The target is a CENP-V/GFA domain-containing protein from Euphyllophyta, possibly just one domain of it.

Target sequence: MESELVLHNGGCHCKKVRWQVQAPTSVVAWKCNCSNCSMRGTIHFVVPRQRFELLGDSEEFITTYTFGTHTAKHTFCKVCGITYTQRSNPDGIAVTLACLDPGTLSHVEIRNFDGKNWE

Starting nanobody, numbered sequentially along the chain: EVQLLESGGGLVQAGDSLRLSCAASGRTSSVTITGWFRQAPGKEREFVAAILKRGSMTYYADSVKGRFTISRDNAKNTVYLQMNSLKPEDTAIYYCAADTTFGGRMSELEKKVSYWGQGTQVTVSS

Co-folded model of the target and the binder:
Amino acid sequence: MESELVLHNGGCHCKKVRWQVQAPTSVVAWKCNCSNCSMRGTIHFVVPRQRFELLGDSEEFITTYTFGTHTAKHTFCKVCGITYTQRSNPDGIAVTLACLDPGTLSHVEIRNFDGKNWE
Amino acid sequence: EVQLLESGGGLVQAGDSLRLSCAASGRTSSVTITGWFRQAPGKEREFVAAILKRGSMTYYADSVKGRFTISRDNAKNTVYLQMNSLKPEDTAIYYCAADTTFGGRMSELEKKVSYWGQGTQVTVSS
């Protein structure tokens, strides 16, 4: 049974980067063990690109880091450092779980992702 | 403040099409969701469709999916509702609505919307 998509708002700590996401109220979130994700301590869930949109002038405050195969674009606010990732394998947006505004998620199942073999 | 002005309502026959417009003015940059509700005589107001700020993410009530299309022209600060294959059951006052902070299920939107238009009448004769 497919879950209803709801509107989630979120962004970085200083609020210079804001975004909207369509996703269910229950998500599977991933803890990636690659060297970058381990250092950032992030847990994320992935949405299709068409279900994620930046708002306002957010692009002005985004910087992007890539390494290794350059298939993941680790984006973050250049002021406060809070991040999301543009992925190309699998294609989509990795939304940092902790950056969602409260009140729209009801359940999160956290799973481990073996990202270090893709560095 | 945000002000919403609906237009495009009228009397049509079953099977016809209409396009409603909702023109926004004021602090429109703060609006993150715009939608349409409708209220038929003797019934509670019901959700019809909504569109998010950038225009690529939309929501529809089951009763209108496949017949109605919501879209926006951000240069004109205007949201459109294209209503095709109209039925007598679509007869209602249609209200434009907008909000600046809403998140959650569309079933909760009506109670949390900050800005409403005055409504435009759509009448579909059989």

All structures and binding effects here are computational predictions, and none comes from a laboratory measurement.

## Candidate 1: Y59->R

The binder's Y59, in CDR2, lies against the target's Q22 and hydrogen bonds to it and to the backbone of L7. With Y59->R, predicted association is strongly disfavored relative to the starting design. No reliable binding pose emerges. A flexible, charged side chain is probably a poor substitute for a flat ring on these uncharged strand residues.

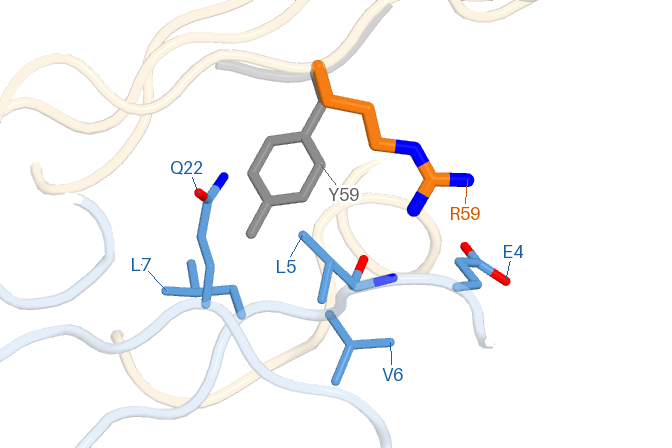
Y59->R laid onto the earlier pose near target L7 and Q22, with the old side chain gray, the new one orange and target residues blue. Throughout, dashed lines are the polar contacts of just the one model drawn; some don't hold up in repeat predictions, and the text doesn't count them.

## Candidate 2: G103->S

G103 in the binder's CDR3 only grazes the target's L7, N9 and T104. Consider G103->S, which tends to worsen predicted binding. Serine adds no real contact there, and the binder's hydrogen bonds rearrange: T32 loses its bond to target Q20 and Y59 its bond to L7, while K53 and R54 gain backbone bonds to target E53. The loop may need glycine's small size or backbone freedom.

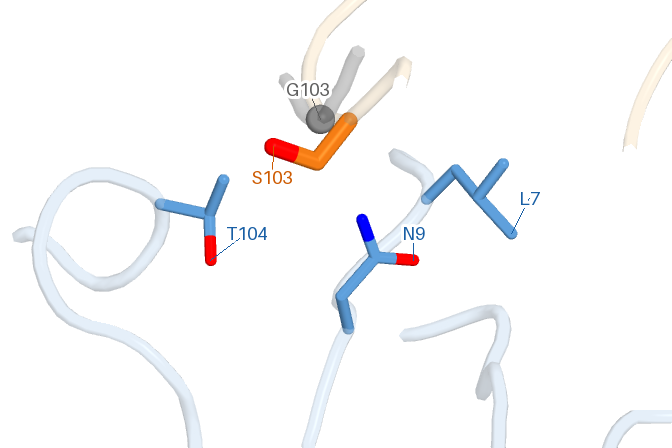
G103->S beside the target's L7, N9 and T104.

## Candidate 3: V113->A

V113, late in the binder's CDR3, has no lasting contact with the target. The predicted grip of the V113->A variant tightens, making it the best design so far. Alanine makes no steady contact either, so the contacts don't explain the gain.

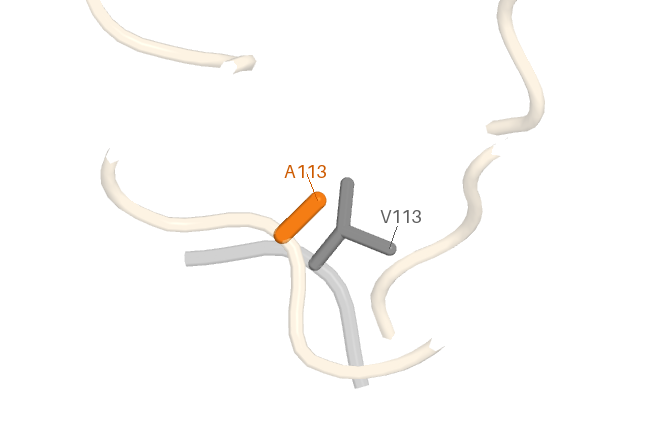
V113->A, with no target residue close enough to draw.

## Candidate 4: L52->G

The binder's L52, in CDR2, rests against the target's L7 and Q20. For the binder carrying L52->G, predicted association is favored over the best design so far, and the edit is kept alongside A113.

Glycine only brushes target E53, but the surrounding contacts shift. The binder's I33 now reaches L7, T32 takes over from K53 against L55, and the K53 backbone bonds to E53. A T32 backbone bond to Q20 and a Y59 contact with L5 are lost. Leucine may have been acting as a spacer, keeping CDR1 and CDR2 from settling onto the target.

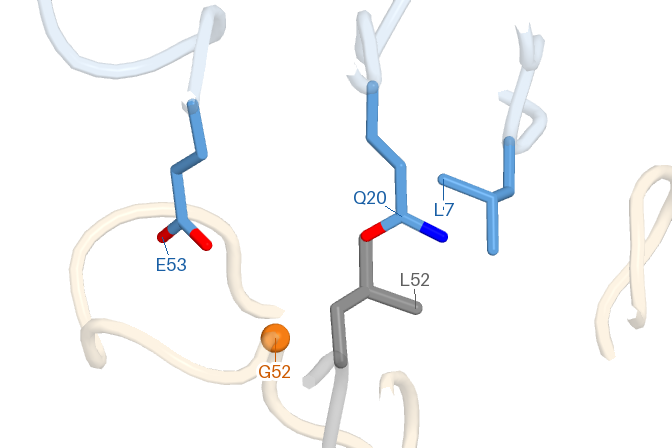
L52->G near the target's L7, Q20 and E53.

## Candidate 5: T32->R and T101->I

The binder's T32, in CDR1, hydrogen bonds to target Q20 and touches L55, while T101 in CDR3 bonds through its backbone to target N9. Consider T32->R with T101->I, a pair that tends to worsen predicted binding.

R32 bonds to N9 and keeps a backbone bond to Q20, but it leaves L55 and brings its positive charge near the target's R18. I101 only skims N9. Either charge repulsion or the lost T101 bond could be responsible.

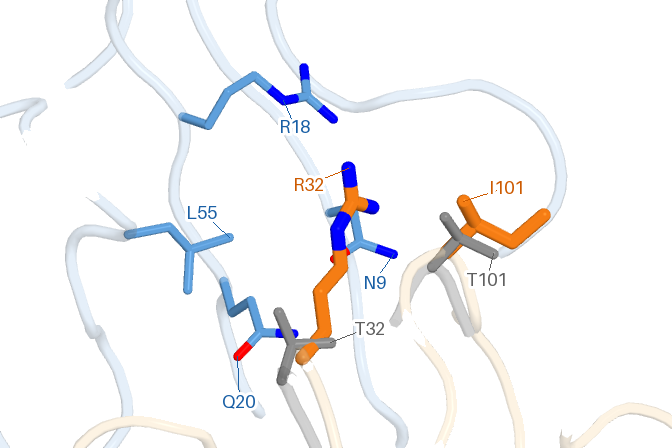
T32->R and T101->I among the target's N9, R18, Q20 and L55.

## Candidate 6: M57->N

M57 in the binder's CDR2 nestles among the target's Q20, V21, Q22, R51 and E53, and its backbone bonds to E53. The modelled grip of the M57->N variant loosens sharply, leaving no dependable pose. Even polar residues offer nonpolar carbon surfaces, and methionine can bend to fit between them. Asparagine is probably too short and polar to do the same.

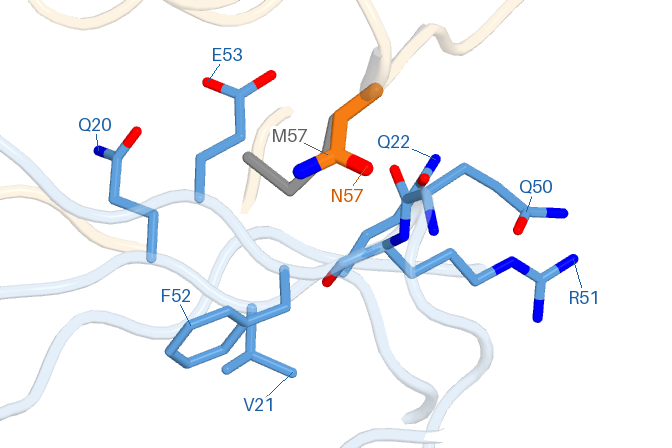
M57->N laid onto the earlier pose, near the target's Q20, V21, Q22, R51 and E53.

## Candidate 7: G103->L

The binder's G103 still sits in faint contact with target L7, N9 and T104. With G103->L, predicted association is heavily disfavored relative to the best design so far, and no convincing pose forms. Both a small polar side chain and a larger hydrophobic one have now done worse than glycine, which suggests a limit on space or backbone shape.

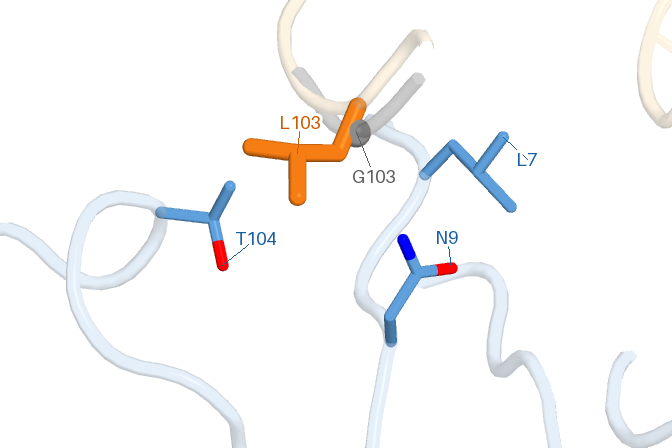
G103->L next to the target's L7, N9 and T104.

## Candidate 8: Y59->A and G103->E

In the best design so far, the binder's Y59 leans on target V6 and Q22, and G103 lightly touches L7, N9 and T104. Consider Y59->A with G103->E, which tends to worsen predicted binding greatly.

A59 makes no steady contact, while E103 presses against target T104. The binder's M57 and F102 pick up contact with L7 as I33 loses it, and F102 gains a backbone bond to Q20. Removing the ring and replacing the glycine are both plausible costs, and this candidate cannot separate them.

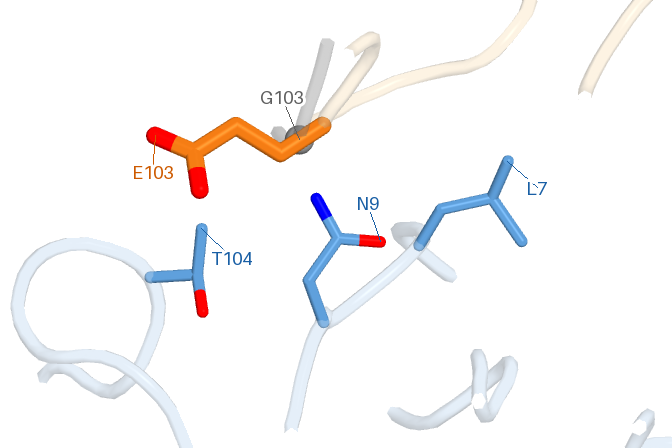
G103->E with the target's L7, N9 and T104.

## Candidate 9: G104->W

The binder's G104, in CDR3, forms a backbone-to-backbone hydrogen bond with target L7. The predicted grip of the G104->W variant loosens drastically, with no trustworthy pose. That bond needs the two main chains close together, probably leaving no room for an indole ring.

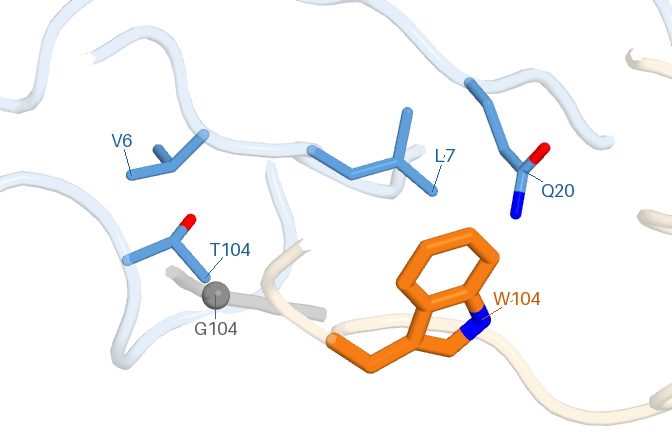
G104->W near the target's V6, L7, Q20 and T104.

## Candidate 10: F102->Y

F102 in the binder's CDR3 uses its backbone to bond to target N9. For the binder carrying F102->Y, predicted association is on par with the best design so far, so the edit is not kept. Tyrosine makes the same bond, and the binder's M106 gains contact with L7. The added hydroxyl likely matters little because the main chain makes this position's contact.

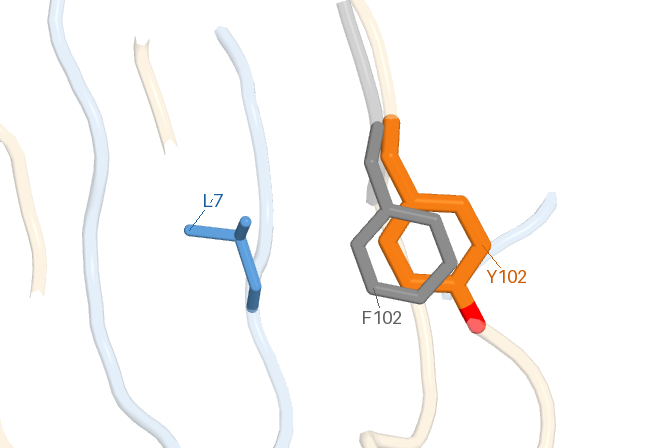
F102->Y with the target's L7.

## Candidate 11: G104->R

The starting point is again the binder's G104, with its main-chain bond to target L7. Consider G104->R, which tends to worsen predicted binding severely. No reliable pose is found. Arginine and tryptophan differ chemically but share bulk, so crowding or the loss of a glycine-friendly backbone shape is the likely cause.

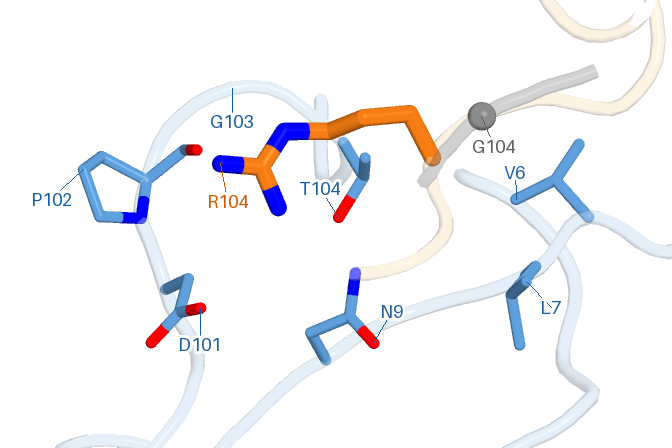
G104->R laid onto the earlier pose, near the target's V6, L7, N9 and T104.

## Candidate 12: K53->R and Y59->F

In the binder's CDR2, K53 bonds through its backbone to target E53, and Y59 lies against V6 and Q22. The predicted grip of the variant with K53->R and Y59->F tightens, and it becomes the best design so far.

R53 keeps the same backbone bond, while F59 covers L7 as well as V6 and Q22. The binder's M57 also reaches L7 and gains a main-chain bond with target Q50. A ring without a hydroxyl may sit better on the hydrophobic V6 and L7, though this candidate alone cannot divide the credit.

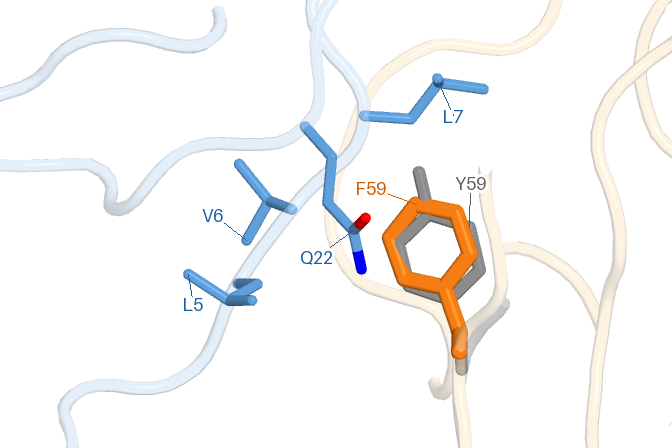
Y59->F beside the target's L5, V6, L7 and Q22.

## Candidate 13: G52->H

The binder's G52 makes only a glancing contact with target E53. With G52->H, predicted association is strongly disfavored relative to the best design so far.

Histidine touches L7 and E53 and hydrogen bonds to Q20, and the binder's F102 gains a backbone bond to Q20. However, T32 loses its hold on Q20 and L55, and I33 comes off L7. The new side chain seems to make its contacts at the expense of CDR1.

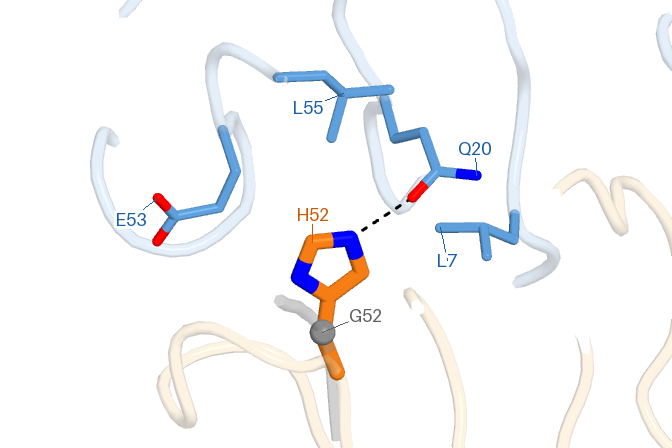
G52->H among the target's L7, Q20, E53 and L55.

## Candidate 14: S56->Y and G104->W

The binder's S56, in CDR2, touches target Q50 and hydrogen bonds to its backbone and to E53, while G104 pairs with the L7 backbone. Consider S56->Y with G104->W, which tends to worsen predicted binding by a wide margin. No credible pose results. G104->W was already this disruptive alone, so we learn little about tyrosine at 56.

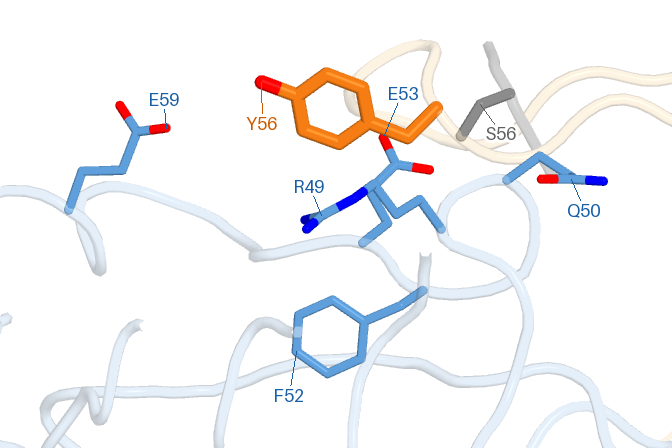
S56->Y near the target's R49, Q50, F52, E53 and E59.

## Candidate 15: R53->K

The binder's R53 meets target E53 through a backbone hydrogen bond. The predicted grip of the R53->K variant neither tightens nor loosens, and R53 stays. Lysine makes the same bond, as expected for a main-chain contact. Since this undoes half of candidate 12 at no clear cost, Y59->F probably supplied that gain.

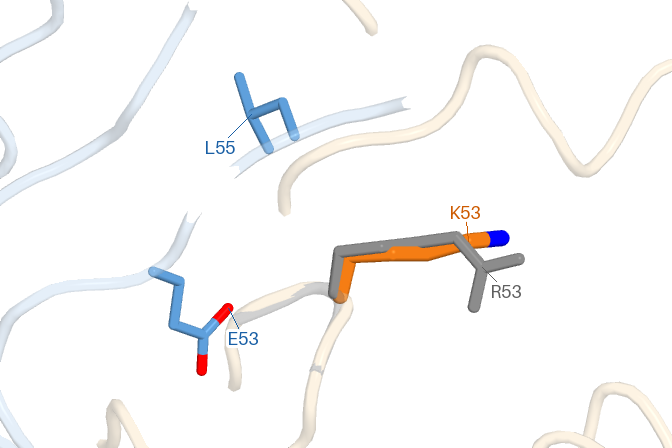
R53->K beside the target's E53 and L55.

## Candidate 16: G52->K and S56->G

The binder's G52 just brushes target E53, and S56 hydrogen bonds to both Q50 and E53. For the binder carrying G52->K and S56->G, predicted association is heavily disfavored relative to the best design so far.

K52 forms a salt bridge with E53 and a hydrogen bond to Q20, but G56 retains only a faint touch on Q50. As with histidine at 52, the binder's T32 and I33 lose their contacts while F102 bonds to Q20. Displaced CDR1 contacts, the missing serine bonds, or both apparently outweigh the salt bridge.

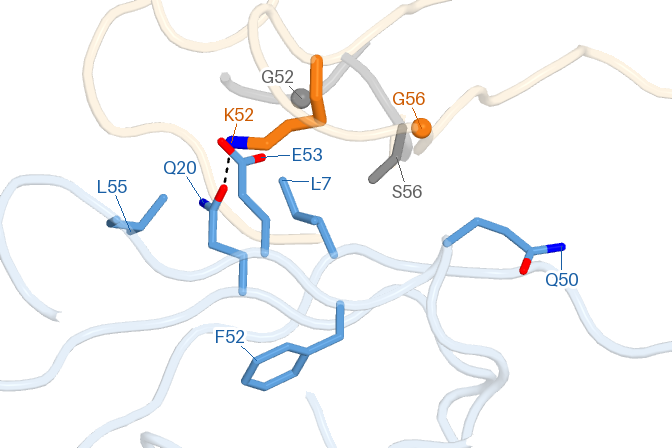
G52->K and S56->G near the target's Q20, Q50 and E53.

## Candidate 17: G52->L and F59->Y

The binder's G52 is in slight contact with target E53, and F59 covers V6, L7 and Q22. Consider G52->L with F59->Y, a return to both starting residues, which tends to worsen predicted binding greatly.

L52 rests on L7 and Q20 again, and Y59 adds contact with L5 and hydrogen bonds to the V6 and L7 backbone. The binder's R53 replaces T32 against L55, T32 bonds to Q20 only through its backbone, and I33 leaves L7. The drop fits the earlier gains at both positions, and shows that extra hydrogen bonds need not improve a prediction.

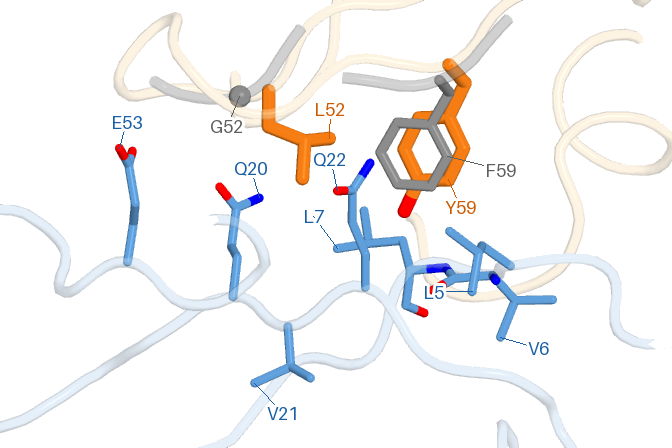
G52->L and F59->Y with the target's L5, V6, L7, Q20 and Q22.

## Candidate 18: G104->S and R105->D

In the binder's CDR3, G104 bonds to the target's L7 backbone, and R105 lies against E4 and V6, forming a salt bridge with E4. The modelled grip of the variant with G104->S and R105->D loosens sharply, and no dependable pose remains. Aspartate would put a negative charge by E4, and even serine may be too much at 104. Either edit could account for the loss.

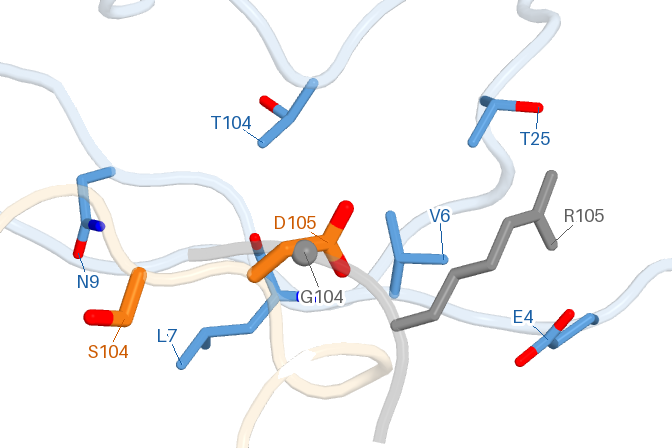
G104->S and R105->D laid onto the earlier pose, near the target's E4, V6 and L7.

## What the predictions favor

The best design overall is candidate 12, carrying L52->G, K53->R, Y59->F and V113->A. It is predicted to bind far better than the start, with a confidently modelled interface.

Final sequence: EVQLLESGGGLVQAGDSLRLSCAASGRTSSVTITGWFRQAPGKEREFVAAIGRRGSMTFYADSVKGRFTISRDNAKNTVYLQMNSLKPEDTAIYYCAADTTFGGRMSELEKKASYWGQGTQVTVSS

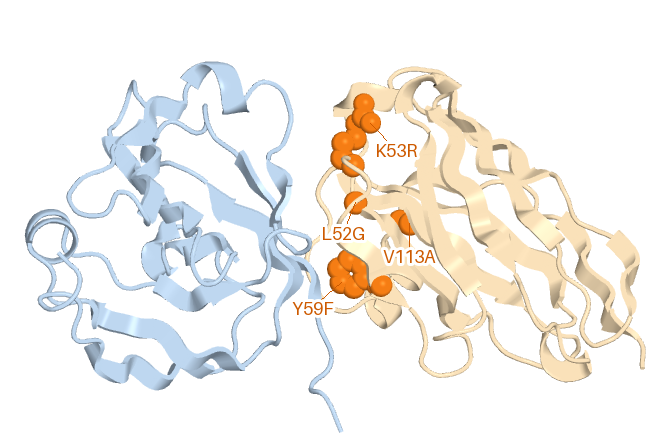
The final complex, with the target pale blue, the binder pale orange and side chains that differ from the start as orange spheres.

CDR2 carries much of the interface. The predictions favor a long, hydrophobic methionine at binder position 57, spanning target L7, Q20 to Q22 and R51 to E53, and an aromatic ring at 59, preferably phenylalanine, over V6, L7 and Q22. The binder's S56 bonds to target Q50 and E53, and its R54, never edited here, forms a salt bridge with E59. Lysine and arginine serve equally at 53. Glycine is favored at 52, apparently letting the binder's T32 reach Q20 and L55 and its I33 reach L7.

CDR3 holds on largely through its backbone, with T101 and F102 bonding to target N9 and G104 to L7. The predictions favor glycine at both 103 and 104 and accept either phenylalanine or tyrosine at 102. R105 suits the target's acidic E4, though it was never changed alone. Alanine is favored over valine at 113 for reasons the contacts don't reveal.

The edits to avoid, on these predictions, are added side chains at binder positions 52, 103 and 104, a short polar residue at 57 and loss of the ring at 59. Charges that match their target neighbors, positive at 32 or negative at 105, are also suspect, though each appears only alongside another edit.